Side-chain replacements in an antibody Fv against a cyanobacterial ArsR family regulator

Target, an ArsR family transcriptional regulator from Cyanophyceae: MAIANSVPPEVLEQVAEYFNILSNPMRLQILNLLGEGEKCVQELVEITQTSQANVSKHLKIMLQGGIINRRPEGTSAYYYIEDSLIFDLSHLVCNHLAEKMEKQALKFRNITLAQQKNK

Starting Fv: VH: QVQLVQSGAEVKKPGASVKVSCKASGYDFHNFAIHWVRQAPGQGLEWMGRIYVGWNEAKYAPRLQDRVTMTRDTSTSTVYMELSSLRSEDTAVYYCARDGRKHERALGYWGQGTTVTVSS VL: DVVMTQSPLSLPVTLGQPASISCKSSQSLLDKRGNNLLNWFQQRPGQSPRRLIYEASNRVSGVPDRFSGSGSGTDFTLKISRVEAEDVGVYYCMQNYEDPYTFGQGTRLEIK

A model of the two together, with the target as the first chain:
């Protein structure tokens, strides 16, 4: 992507903030869980094995960033992925990383096979 | 509201494959898993597996994992279940089902079912 | 796999009388949060299954209050306080505690 006058600096700051929200392992873990279906805070606490305060902090960050949303249900709030771009980004990144790891693993396998043939 | 509409009845010979579709509407397709359950004539229900539509990741019942494949098409909001190497014992009605809302998630909404008949 | 055992398998009932169906699991369905991951389904003749009860005792919205579920751990019961003609069908319990999800054999409820 060329750096051109078509992308104002304030848009670049918004794009950077979007990626900052995603650059945390706990938030990625929470997003992975939410992609399986909506969950309340207590469910996320149980699965992640961390404090309610920590889970709530990360949910707030993602909520304010528009990545997730929540729906009241009785006395609980259920969180879900609102920004479907998350699924597309995950698919692209995970496929790319898997391809890199496969190429590296095949490189090691070929070296090992060549060494075994010389025995 | 939530609606799951399945493809029509199929007649197959042993050794063939069948691919059943399930078109979802009335909700955010990415945020709910779709399960497949089958029922042989006069018999009970057997869970075949589920696909997490957003992640495009499936979990299969161990008994079927070598023959079943679940996929999805986000552009048409459709899930597919393909069963290969068909046998007469695979004759059944095949249902797709979505989890319920809330924390109670198990198989809250069902498709109308697709009859698959395997005969020579 | 968790084995789910229903009794009775056939249940003839007089209209207006109560019905009770038992479901037993080969292991506890109680999760760490205190929820029993047990569901009840109704399948009317020629129809898809319909969920009645989730987490052992919670009635799904739109299900008549004559249906109730109880039990914990390994022993569960579905009760119908007054059977109506529309209740004819097969009833299944199902566990979603672990994969694969497994169903009971079914209980066929018929009007005498």

The site was mostly helical, with a largely nonpolar patch around target L31, G35 and F87, an acidic stretch including E36, E38, E43 and E46, and strands carrying R71, E73 and Y78. Numbering is sequential along each chain, and antibody residues are marked VH or VL. All structures and binding outcomes here are computational estimates, not measurements. Each design was made from, and compared with, the best so far, called the parent.

VH W55M + VH K102E was predicted to bind worse. In the parent, the tryptophan lay against target L31, N32, G35, F87 and S90 and hydrogen-bonded to the N32 backbone, while the lysine paired with target E73. The design could not be placed reliably, but both losing the ring and reversing the charge were plausible causes.

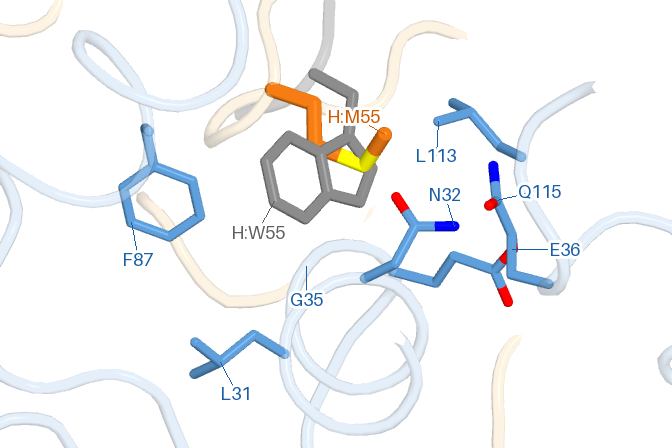
VH W55M near target L31, N32, G35 and F87, with the old side chain gray, the new one orange and target residues blue. In every panel, a dashed line is a polar contact in that particular model; the text goes by what most predictions agree on, which may be fewer bonds.

With VH W55H + VL R33S, computed binding went down. Histidine offers a smaller, more polar ring, and serine lacks the reach that brought the arginine to target Q42 and E46. The modelled pose was too uncertain to assign new contacts.

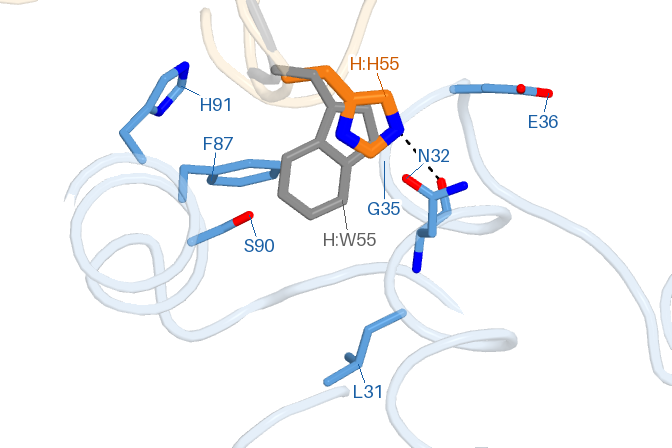
VH W55H beside target N32, G35, F87 and S90.

VH W55T + VH R101E was expected to be a weaker binder. The arginine had sat close to the like-charged target R71, so glutamate might have suited that spot, but threonine could hardly cover the tryptophan's footprint. No dependable pose emerged to check either idea.

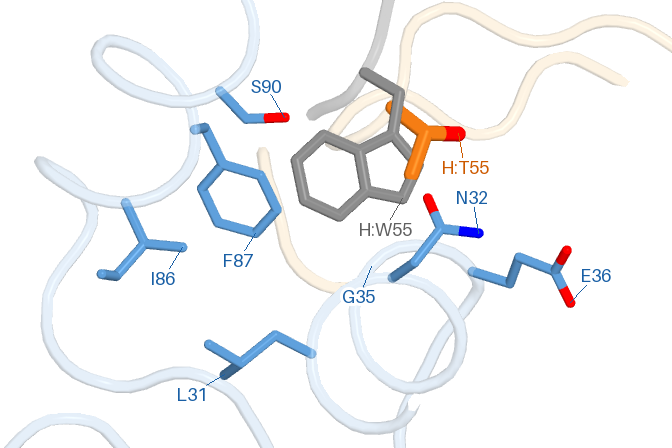
VH W55T with target L31, N32, G35 and F87.

VH H30Y + VH Y52F left predicted binding about the same, and the parent was kept. The new tyrosine retained histidine's contact with target F87 and also reached S84, while phenylalanine preserved the packing on target E36. Elsewhere, VL R33 gained a salt bridge to target E43, with no evident net benefit.

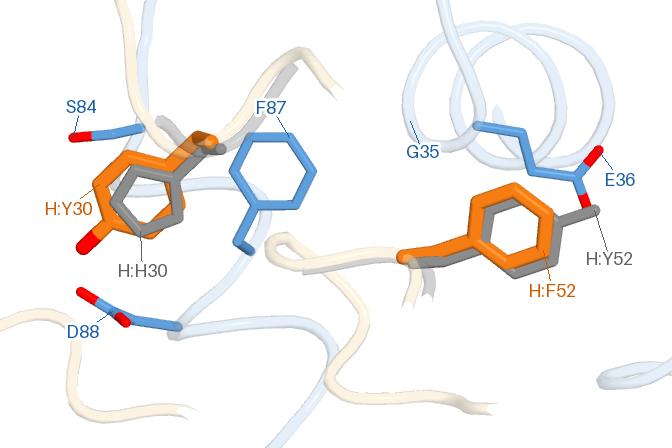
VH H30Y and VH Y52F near target E36, S84 and F87.

VH H30R + VL R33L was predicted to bind better and became the parent. VH R30 still lay on target F87, but added a salt bridge to D88 and a hydrogen bond to the S84 backbone, a good match for a long side chain with a charged tip. VL L33 touched target Q42 and E43 instead of Q42 and E46, and VL K32 formed a salt bridge with E46. Either replacement could have supplied the gain.

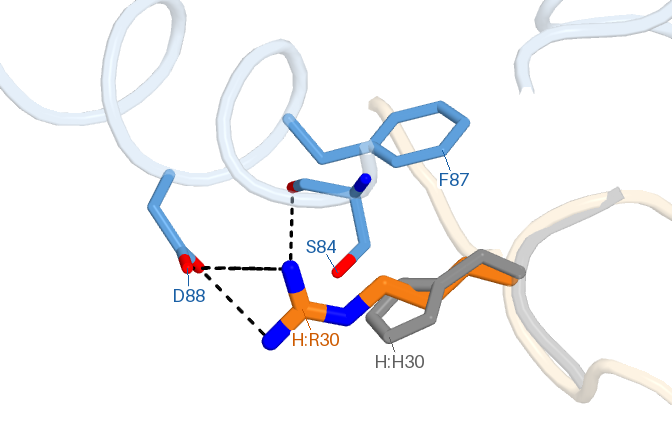
VH H30R beside target S84, F87 and D88.

The pair VH R30V + VL L33R was predicted to be harmful. Valine held on to target F87 but lost the polar links to S84 and D88. The restored VL arginine paired with target E43, while VL K32 lost E46. This suggested that nonpolar contact alone was insufficient at VH 30, though the VL replacement may have shared the blame.

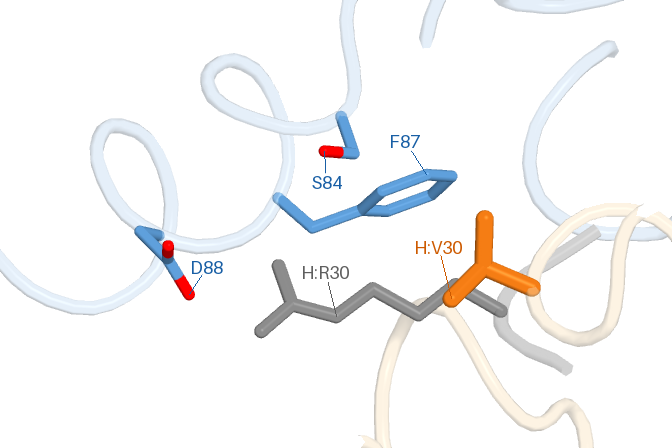
VH R30V beside target S84, F87 and D88.

For VH N31S + VH G54A, computed binding fell. Asparagine's hydrogen bond to the target I81 backbone gave way to serine contacts with E38. Alanine pressed on target G35 and F87, where glycine had only grazed F87. Although salt bridges appeared elsewhere, VH R30 lost its own with target D88, hinting at an unhelpful shift of the loops.

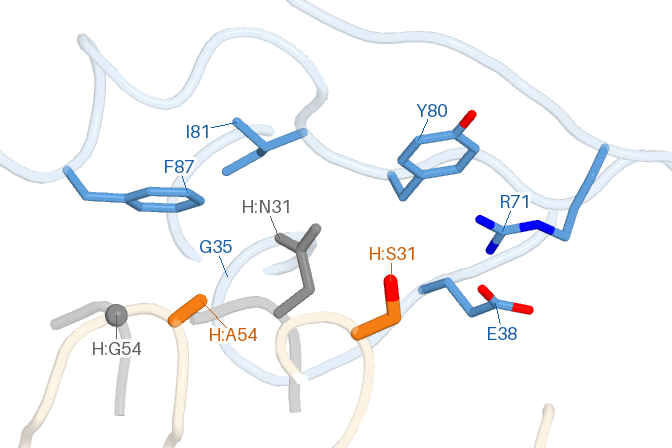
VH N31S and VH G54A among target G35, E38, I81 and F87.

VH N31L + VH K102N was expected to be a much weaker binder. Leucine's side chain cannot hydrogen-bond to target I81, and asparagine is shorter than the lysine that had rested on target E73 and Y78. Without a trustworthy pose, these explanations remained guesses.

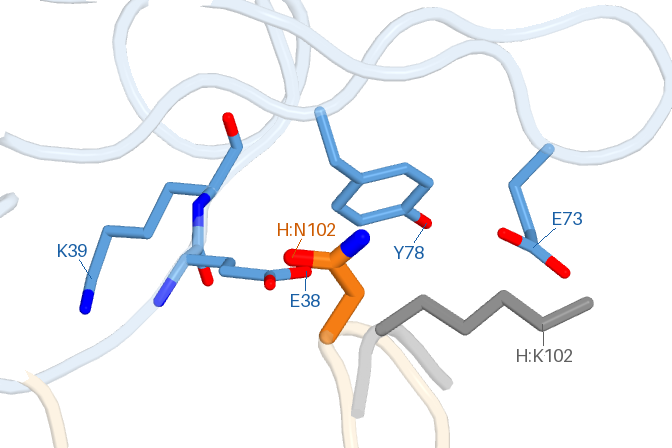
VH K102N, overlaid on the parent's pose, near target E38, E73 and Y78.

With VH K102A + VH H103P, computed binding went up sharply, and both replacements were carried forward. VH A102 kept the contact with target Y78, and its backbone hydrogen-bonded to E38 and R71. Proline settled against target E73 and Y78, whereas histidine had merely brushed Y78. A small residue followed by a rigid one may have held CDR-H3 in a shape that fitted the strands.

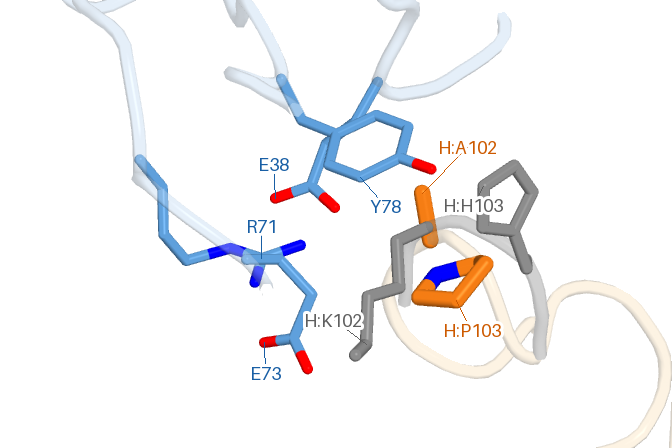
VH K102A and VH H103P with target E38, R71, E73 and Y78.

VH N31S + VH Y52P was predicted to bind far worse. Serine lost the hydrogen bond to target I81. Proline still met target E36, but VH W55 lost its bond to the target N32 backbone and its packing on G35 and I81. The proline probably reshaped CDR-H2, and new contacts from VH V53 and VH N56 did not compensate.

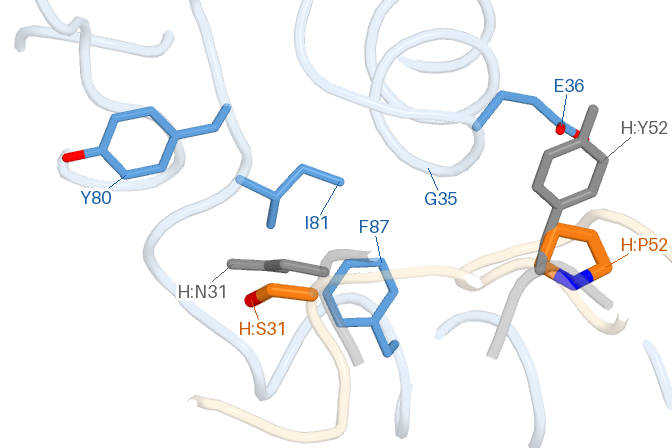
VH N31S and VH Y52P near target G35, E36, I81 and F87.

Computed binding dropped steeply with VH G54I + VH P103G. No reliable complex was obtained. Isoleucine may have crowded target F87, while glycine would have given up proline's rigidity and the ring that met target E73 and Y78.

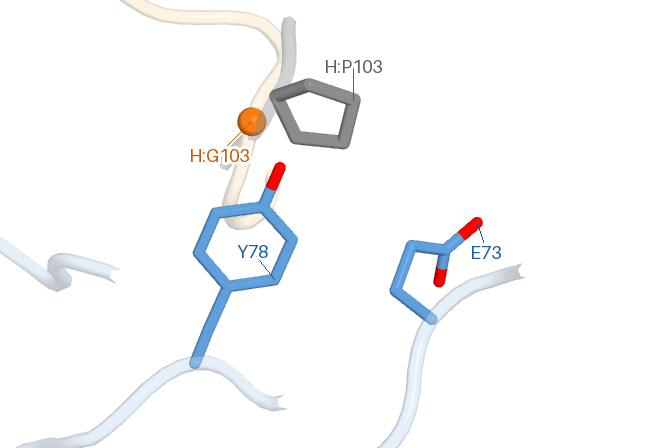
VH P103G, overlaid on the parent's pose, beside target E73 and Y78.

VH R30K + VH W55V was expected to weaken binding. Lysine maintained arginine's packing on target F87 and its salt bridge to D88. Valine, however, kept only target F87 from the tryptophan's broad footprint, making it the likelier cause.

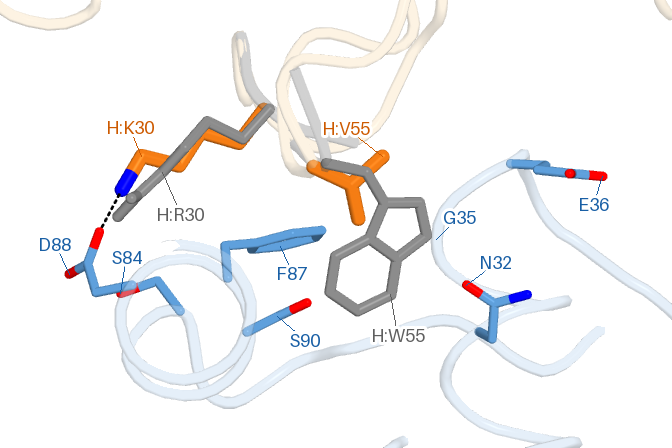
VH W55V and VH R30K with target N32, G35, F87 and D88.

VH Y52F + VL N35R was predicted to be helpful and became the parent. Phenylalanine lay on target E36 as tyrosine had. The asparagine had made no lasting contact, whereas the longer arginine reached target E43 and formed a salt bridge. That charge pair was the more plausible source of the gain, though it was not tested alone.

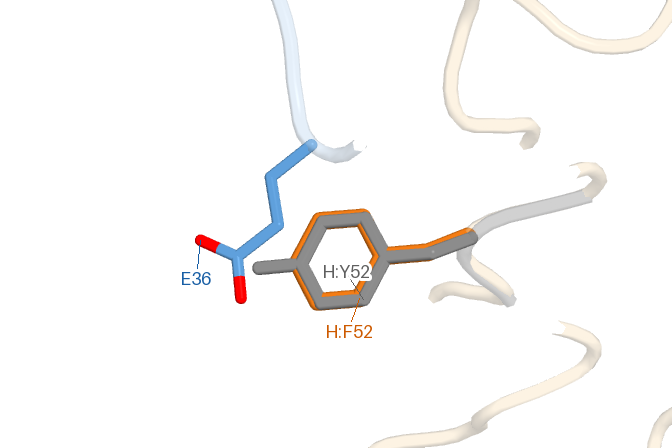
VH Y52F beside target E36.

VH R30K + VH N31R was predicted to be harmless but no improvement, so the parent stayed. Lysine kept target F87 and D88 but lost the hydrogen bond to S84. VH R31 exchanged the bond to target I81 for a salt bridge with E38 and packing on Y80, perhaps balancing the losses.

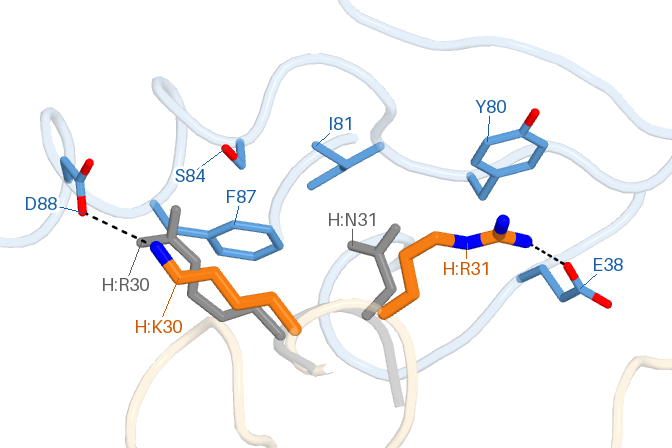
VH R30K and VH N31R among target E38, Y80, F87 and D88.

With VH R30K + VH N56V, computed binding declined. Lysine again paired with target D88 without bonding to S84, and valine lost asparagine's marginal contact with target H91. These small differences did not clearly explain the result.

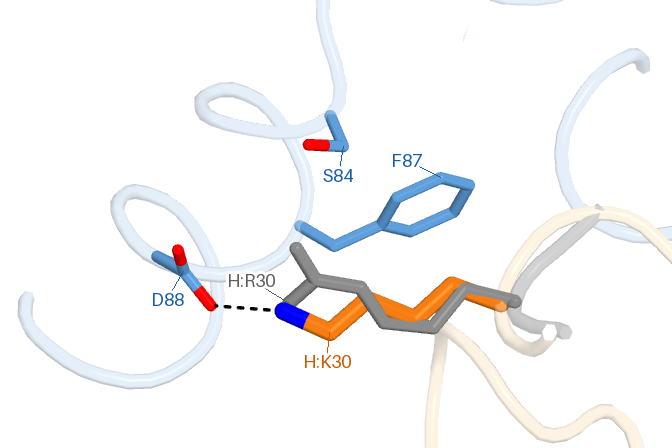
VH R30K beside target S84, F87 and D88.

VH P103M + VL L33I was predicted to bind worse. Methionine still covered target E73 and Y78, but the VH A102 backbone lost its bond to target R71, consistent with proline having shaped the loop. Isoleucine kept target Q42 and swapped E43 for E46, and VH R105 ended up near the like-charged target K39.

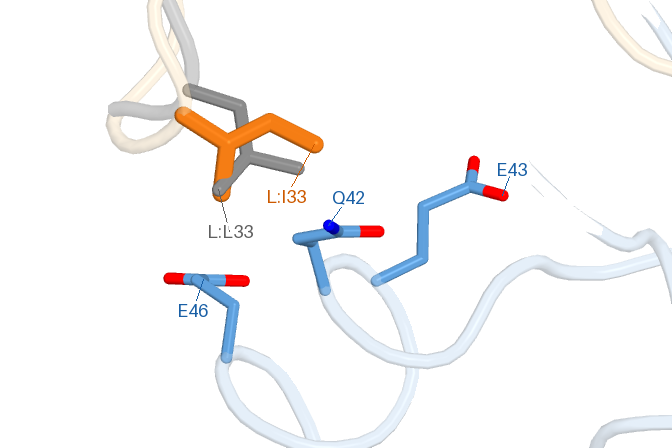
VL L33I with target Q42, E43 and E46.

The best design overall carried VH H30R + Y52F + K102A + H103P and VL R33L + N35R. It was expected to be a much stronger binder than the start, and its interface was modelled with confidence.

Its sequence: VH: QVQLVQSGAEVKKPGASVKVSCKASGYDFRNFAIHWVRQAPGQGLEWMGRIFVGWNEAKYAPRLQDRVTMTRDTSTSTVYMELSSLRSEDTAVYYCARDGRAPERALGYWGQGTTVTVSS VL: DVVMTQSPLSLPVTLGQPASISCKSSQSLLDKLGRNLLNWFQQRPGQSPRRLIYEASNRVSGVPDRFSGSGSGTDFTLKISRVEAEDVGVYYCMQNYEDPYTFGQGTRLEIK

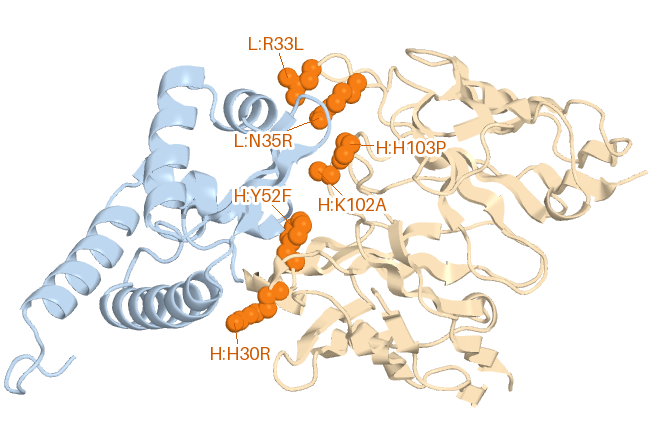
The final complex, with the target pale blue, the Fv pale orange and side chains that differ from the start as orange spheres.

Against this target, the predictions favored tryptophan at VH 55, covering the patch around target G35 and F87 and bonding to the N32 backbone. They favored a long, positive side chain at VH 30 for target D88, preferably arginine, and asparagine or possibly arginine at VH 31. An aromatic ring suited VH 52, and alanine followed by proline at VH 102 and 103 suited the strands. Along the acidic helix, VL K32, VL R35 and VH R105 supplied positive charge for target E43 and E46, with leucine at VL 33 packing alongside.

Designs were predicted to fare worse when they shrank VH W55, enlarged VH G54, put serine or leucine at VH 31, introduced proline at VH 52 or removed it from VH 103. Because every design paired two replacements, these single-position preferences remain inferences.